# Side-chain swaps in an antibody Fv against ribosomal protein eL30

The target is large ribosomal subunit protein eL30 from Hadesarchaea archaeon: MDMEKELARAMQTGKVVLGTDRSLKAVKRGEAKLVILASNCPEDVADDFKHYSKISELKVIHLDKNSRELGIICGVPFTVNVLAVIDPGDSAILSAVGSG

The starting Fv, with heavy (HC) and light (LC) chains each numbered sequentially: VH: DVQLQESGPSLVKPSQTLSLTCSVTGDSSLLPRMSWIRKFPGNRLEYMGFVYYEEYAAYNPSLKSRISITRDTSKNQYYLDLNSVTTEDTATYYCANVLKGYWGQGTLVTVSA VL: DIVLTQSPATLSVTPGNSVSLSCRASQSISTLLHWYQQKSHESPRLLIKYTSESASGIPSRFSGSGSGTDFTLSINSVETEDFGMYFCQQQYGALSTFGGGTKLEIK

The predicted pose of the binder on its target:
């Protein structure tokens, strides 16, 4: 499974929220199905999301891409530390995280 | 099905603002991304930019100071504004959701004194 | 900017023959490359997405391959309806770009 390709597909055909604050709001509202963290995501930010994955069925993963690279994959001109997948669209991104 | 239709002037004078509307009909009220693409005489395509579901937008750097792409969810419409046009902006303009394969028919805009 | 160089600029072919169209990127774009057909007076039509995935409703005679910097659109047994312009597009990073196009014409 090419996670980078499936994230690009989710951006183009589904609904993905970019940014720490927007992603946390989506998680708190129960709208997020997957959270992806950049490899250089600040530890305190990452810990907030990992807390929600421990107390819910939300999956939280690190991608082996820094925040600049993650912005590139998402097709945006800014860095992305955190994103939340709301609707995978035509992507297989939720299946890639497996047995959740 | 989803249909996209560009509308606006076919002739614009240099230094004016080109304003185009993309109207969306069909089962498309939640289309997350709309792009504007133009085709110059000579068949060169240029990606101009997009607006995304959360109303953030990104633009081609060559157009950044002149371009605005916005949407009106209540009207199911998307807008392109291109300021300070010159004859080099003469092109056929398309709105599209590229990977869903929805393209408008395109509208030719001529910039001429 | 990521430059996409398409070759040849024009390709003349007799219906029934097979052809390959090339798209070369100025840097690696992974597999984030799409192919379009545009006939006269029509909007672009998505053929292949992400290098090798056929778009909905596209005949099986169209296929794509490649990765990194070198990409190919193959048309097996060209039909008369296939003549027109073919463009590649990359969506690697914030600025998408298109290739200059290949005109497929009847020999």
């Amino acid at each position: 499974m090419d996670m980078e390709k499936e994230l690009a597909r989710a951006m183009q055909t589904g609904k993905v929220v970019l940014g720490t604050d927007r992603s946390l709001k989506a998680v708190k509202r129960g709208e997020a199905k997957l959270v992806i963290l950049a490899s250089n995501c600040p530890e305190d930010v990452a810990d907030d999301f990992k807390h929600y994955s421990k107390i819910s069925e939300l999956k939280v993963i690190h991608l082996d891409k820094n925040s600049r690279e993650l912005g590139i994959i998402c097709g945006v001109p800014f860095t992305v530390n955190v994103l939340a997948v709301i609707d995978p669209g035509d992507s297989a991104i939720l299946s890639a995280v497996g047995s959740g | 099905d989803v249909q996209l239709q560009e509308s606006g002037p076919s002739l614009v004078k240099p230094s004016q603002t080109l304003s185009l509307t993309c109207s969306v009909t069909g089962d498309s009220s939640l289309l997350p991304r709309m792009s504007w693409i133009r085709k110059f005489p000579g068949n060169r395509l240029e990606y101009m930019g997009f607006v995304y579901y959360e109303e953030y937008a990104a633009y081609n750097p060559s157009l950044k100071s002149r371009i605005s792409i916005t949407r009106d969810t209540s009207k199911n419409q998307y807008y392109l504004d291109l300021n300070s046009v010159t004859t080099e902006d003469t092109a056929t303009y398309y709105c599209a959701n590229v990977l869903k394969g929805y393209w408008g028919q395109g509208t030719l805009v001529t910039v001429s004194a | 900017d990521i430059v996409l160089t398409q070759s040849p600029a024009t390709l003349s072919v007799t219906p029934g023959n097979s052809v390959s169209l090339s798209c070369r990127a100025s840097q690696s774009i992974s597999t984030l490359l799409h192919w379009y057909q545009q006939k006269s007076h029509e909007s672009p039509r998505l053929l292949i997405k992400y290098t090798s995935e056929s778009a909905s409703g596209i005949p099986s005679r169209f296929s794509g391959s490649g990765s990194g910097t070198d990409f190919t659109l193959s048309i097996n047994s060209v039909e008369t309806e296939d003549f027109g312009m073919y463009f590649c597009q990359q969506q690697y990073g914030a600025l998408s770009t298109f290739g200059g196009g290949t005109k497929l014409e009847i020999k």

All structures and binding effects here, however believable, are computed rather than measured.

## HC Y53W and E54D

What happens when two neighbors in CDR-H2 change together?

Predicted affinity rises sharply, and this variant becomes the template. HC Y53 lay against target K15, while the larger tryptophan also covers V17 on the same strand. HC E54 had no lasting partner, but the shorter aspartate forms a salt bridge with target R22. Both plausibly help, although contacts also shift elsewhere, including a new hydrogen bond from LC Q91 to target Q12.

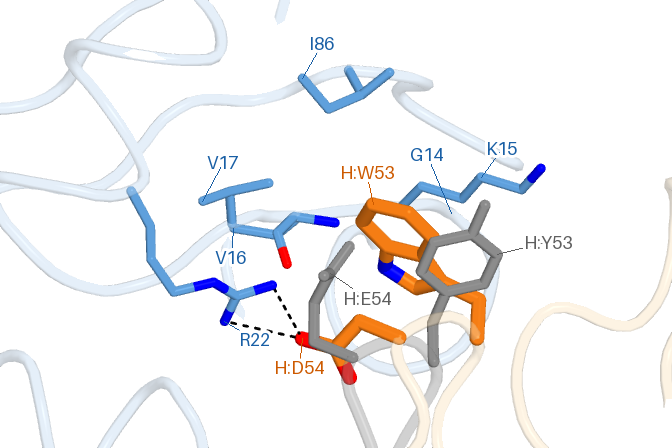
HC Y53W and E54D near target K15, V17 and R22, with old side chains gray, new ones orange and target residues blue. Here and below, any dashes link polar atoms that lie close in one sampled model; the text goes by what most predictions agree on, which may be fewer bonds.

## HC R33Q and L99M, LC G93N

How does the Fv respond to swaps in three loops?

The variant scores far below the template. HC R33 rested on target Q12, which glutamine only grazes, while methionine at HC 99 preserves leucine's contact with that residue. In CDR-L3, asparagine loses the backbone hydrogen bond between LC G93 and target I72, perhaps because that bond needs glycine's flexibility.

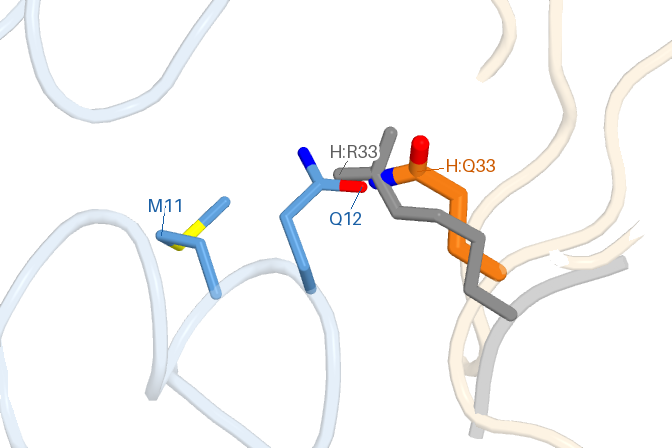
HC R33Q beside target M11 and Q12.

## HC R33I, Y52F and Y56F

What comes of replacing an arginine and two tyrosines with nonpolar residues?

Predicted binding is weaker. HC I33 still meets target Q12, and HC F56 still meets target F78. The clearest loss is at HC 52, where phenylalanine stays against target M11 but lacks the hydroxyl for tyrosine's hydrogen bonds to the M11 and V16 backbone.

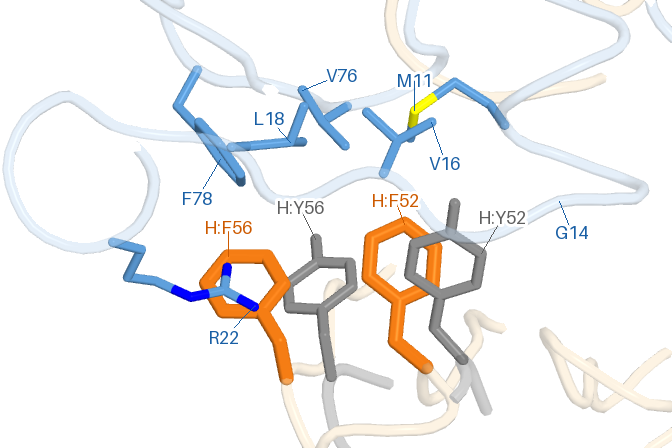
HC Y52F and Y56F near target M11, V16 and F78.

## HC Y52F and W53E

And if that phenylalanine comes with an acid next door?

This is a much poorer predicted binder. HC F52 touches target M11 and V76, again without the hydrogen bonds. Glutamate at HC 53 might seem a match for target K15, but it hardly reaches it and gives up tryptophan's packing on K15 and V17. That patch appears to prefer a broad ring to a charge.

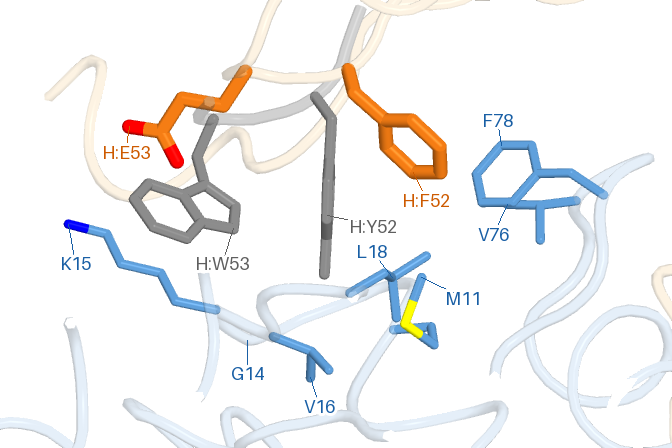
HC Y52F and W53E near target M11, K15 and V16.

## HC R33P and LC A94G

Where do a proline in CDR-H1 and a glycine in CDR-L3 lead?

The pair comes out behind in the prediction. Proline keeps the contact with target Q12, but adjacent HC P32 slips off target T13 and G14. LC A94 sat against target V76 and P77, and without its methyl group the residue only skims that nonpolar loop.

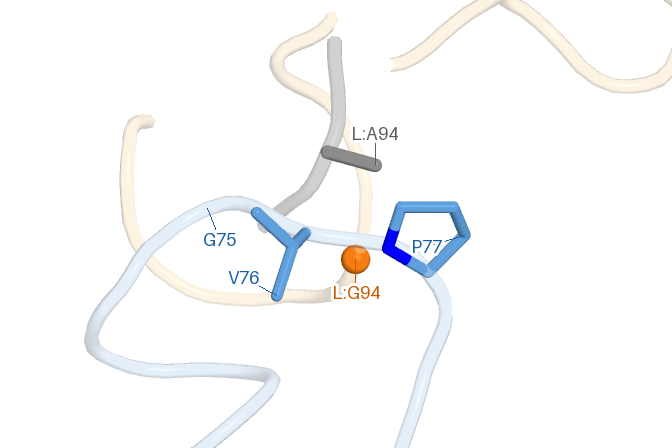
LC A94G beside target G75, V76 and P77.

## HC Y52R, LC E53D and G93L

What follows from swaps in CDR-H2, CDR-L2 and CDR-L3 at once?

Predicted affinity falls steeply. HC R52 retains a hydrogen bond to the target's V16 backbone, but leaves M11 and brings positive charge close to target R22. Leucine at LC 93 loses glycine's bond to target I72. The shorter acid at LC 53 keeps both salt bridges, to target K5 and R9, so it seems the least likely cause.

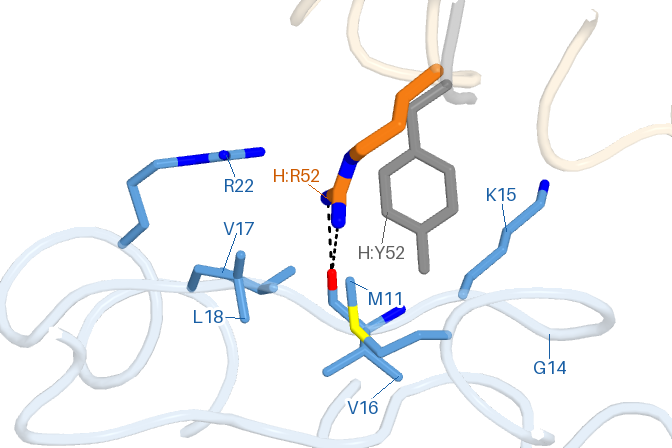
HC Y52R near target M11, V16 and R22.

## HC Y52S and W53F

How do smaller side chains fare at these aromatic positions?

They score well below the template. HC F53 covers target K15 and V17 as tryptophan did, and adds V16. Serine at HC 52 has a hydroxyl but is apparently too short to use it, since all of tyrosine's contacts disappear.

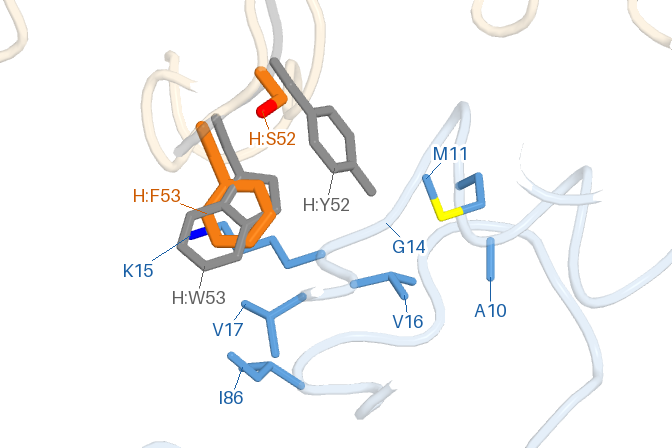
HC Y52S and W53F near target M11, K15, V16 and V17.

## HC R33L and D54I

What if two charged residues become aliphatic?

The result is a poorer predicted binder. HC L33 only brushes target Q12, where arginine packed. HC I54 lies against target R22 but cannot pair with its charge as aspartate did, so the lost salt bridge may contribute.

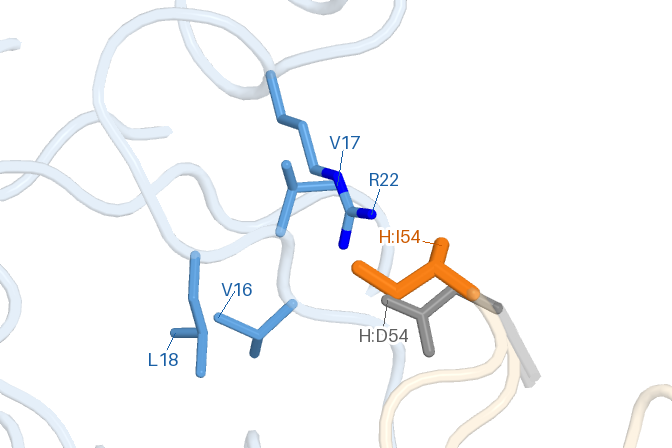
HC D54I beside target V17, L18 and R22.

## HC Y52V and K100I, LC A94G

What is the effect of removing a ring, a charge and a methyl group?

Predicted binding is far weaker, and each swap costs contacts. Valine at HC 52 no longer reaches target M11 or V16. In CDR-H3, isoleucine stays on target T13 but forfeits the salt bridge from HC K100 to target D90. LC G94 again lets go of target V76 and P77.

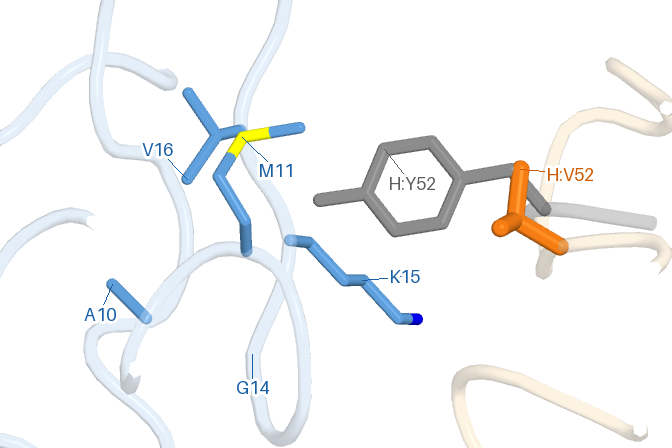
HC Y52V near target M11, G14 and V16.

## HC D54Q and N97S, LC Y92E

How does this set of polar swaps compare?

It comes out far behind in the prediction. HC Q54 trades the salt bridge for packing on target V17 and R22 and hydrogen bonds with L18 and R22. Serine at HC 97 drops a faint contact with target Q12. Glutamate at LC 92 abandons target I72, a nonpolar side chain better suited to tyrosine's ring. Elsewhere, the salt bridge between HC K100 and target D90 also breaks.

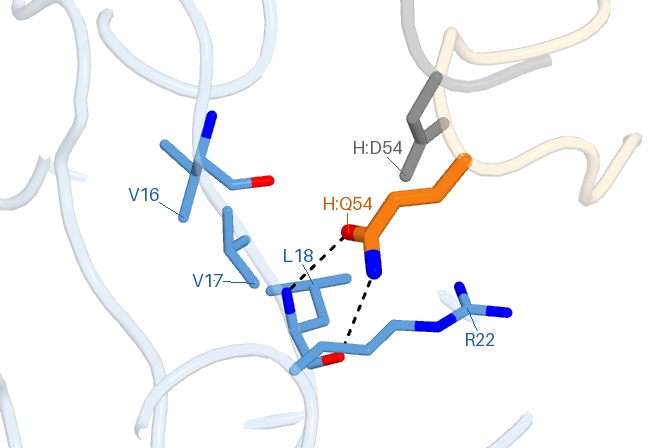
HC D54Q near target V17, L18 and R22.

## HC V98G and LC Q91T

What does shortening a side chain in each CDR3 do?

The variant scores above the template in predicted binding and takes its place. Neither valine nor glycine at HC 98 holds a contact with the target. LC T91 packs against target Q12 where glutamine made a hydrogen bond, and HC Y52 loses its bond to the target's M11 backbone. These contacts do not explain the gain.

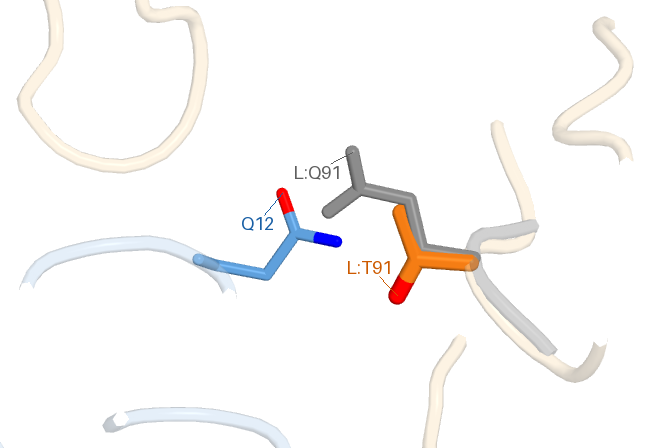
LC Q91T beside target Q12.

## HC Y56M and A58V, LC T31S

What about two swaps in CDR-H2 and one in CDR-L1?

Predicted affinity rises, and all three are carried forward. HC Y56 touched only target F78, whereas flexible methionine fits against L18, V76 and F78. Valine at HC 58 reaches target P77, which alanine missed in the template. LC 31 stays barely within reach of target K5, so fuller coverage of the hydrophobic patch is the likelier explanation. HC W53 also gains a hydrogen bond to the target's V16 backbone, while LC T91 leaves target Q12.

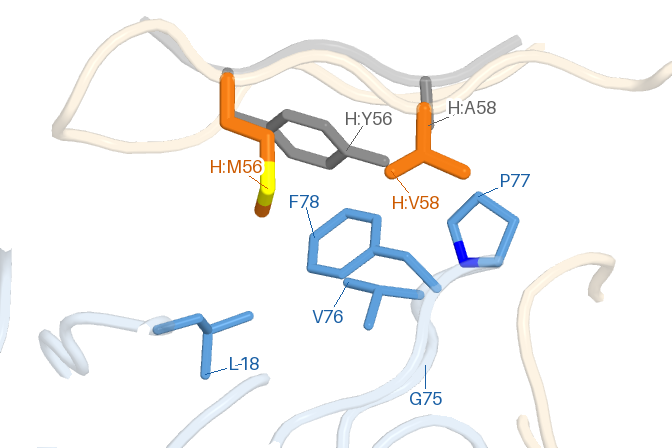
HC Y56M and A58V near target L18, V76, P77 and F78.

## HC P32G and F50I, LC G93A

What happens when one glycine is added, another removed and a phenylalanine replaced?

This variant scores far below the template. HC P32 had rested on target T13 and G14, HC F50 had grazed target G75, and LC G93 had bonded to target I72. The new complex is too uncertain for its contacts to be read, though altered loop shapes are a possible cause.

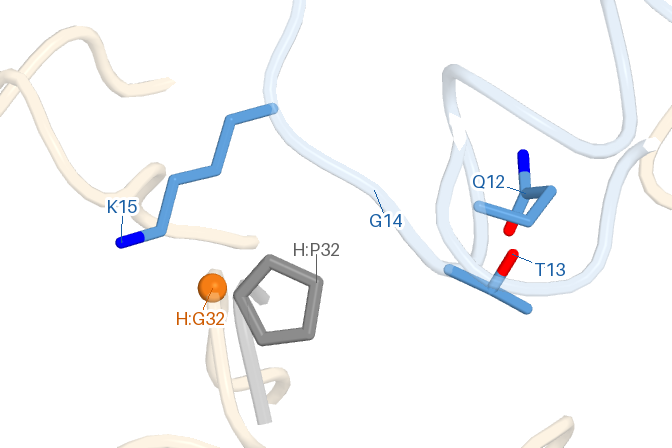
HC P32G near target T13 and G14.

## HC R33K and K100L

How does swapping one basic residue for another, while neutralizing a second, turn out?

Predicted binding is about level, and the template stays. Lysine at HC 33 still packs on target Q12 and hydrogen-bonds to it, replacing arginine's bond to the target's M11 backbone. HC L100 keeps target T13 but loses the salt bridge to D90. That bridge may be dispensable, unless the two swaps offset each other.

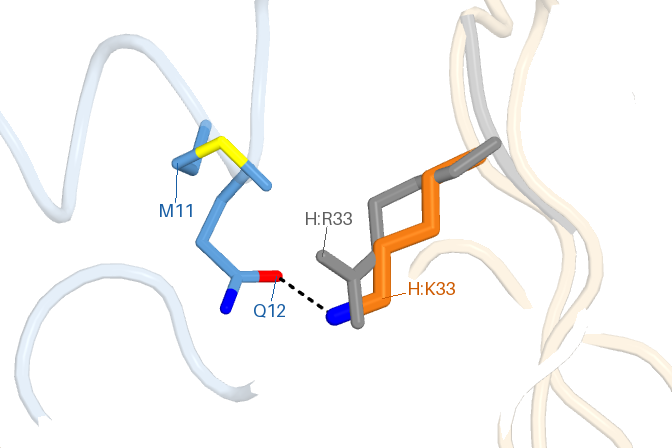
HC R33K beside target M11 and Q12.

## HC Y52M and V58F

What results from a methionine and a phenylalanine in CDR-H2?

Predicted affinity falls. HC M52 stays on target M11 but loses tyrosine's hydrogen bonds, which in this template go to the G14 and V16 backbone. HC W53 loses its bond to target V16 too. HC F58 meets target P77 as valine did, with no new partner for its extra bulk.

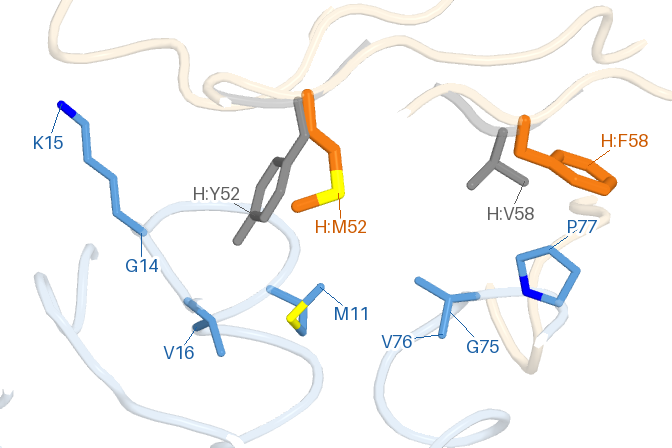
HC Y52M and V58F near target M11, G14, V16 and P77.

## The resulting Fv

The best design carries HC Y53W, E54D, Y56M, A58V and V98G with LC T31S and Q91T. It is a far better predicted binder than the start, with a confidently modelled interface.

Its sequence is: VH: DVQLQESGPSLVKPSQTLSLTCSVTGDSSLLPRMSWIRKFPGNRLEYMGFVYWDEMAVYNPSLKSRISITRDTSKNQYYLDLNSVTTEDTATYYCANGLKGYWGQGTLVTVSA VL: DIVLTQSPATLSVTPGNSVSLSCRASQSISSLLHWYQQKSHESPRLLIKYTSESASGIPSRFSGSGSGTDFTLSINSVETEDFGMYFCQQTYGALSTFGGGTKLEIK

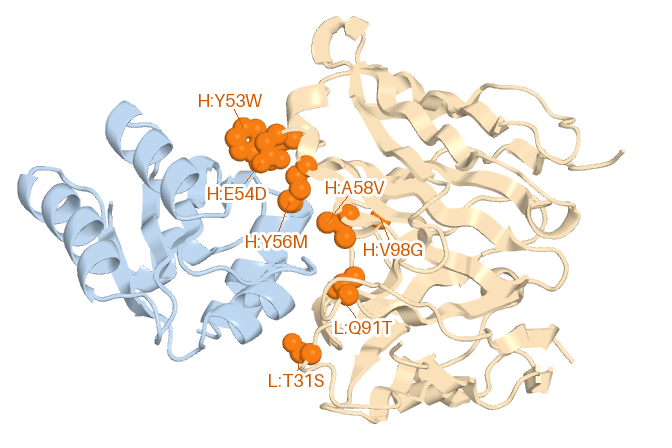
The final complex, with the target pale blue, the binder pale orange and side chains that differ from the start as orange spheres.

## What does eL30 want from a binder?

Since swaps always came in groups, each position's role is an inference. The predictions favor a CDR-H2 with tyrosine at HC 52 to hydrogen-bond to the target backbone, tryptophan at HC 53 over target K15 and V17, and aspartate at HC 54 facing target R22. Nonpolar methionine and valine at HC 56 and 58 suit target L18 and V76 to F78.

Around target Q12 to G14, they favor proline at HC 32 and a long basic residue at HC 33, with HC L99 and K100 adding packing. On the light chain, Y50 and acidic residue 53 engage target K5 and R9, while Y92, G93 and A94 hold target I72, V76 and P77.

The predictions argue against replacing HC Y52 or LC G93, removing the charge at HC 33 or 54, shrinking LC A94, and putting glutamate in place of the rings at HC 53 or LC 92.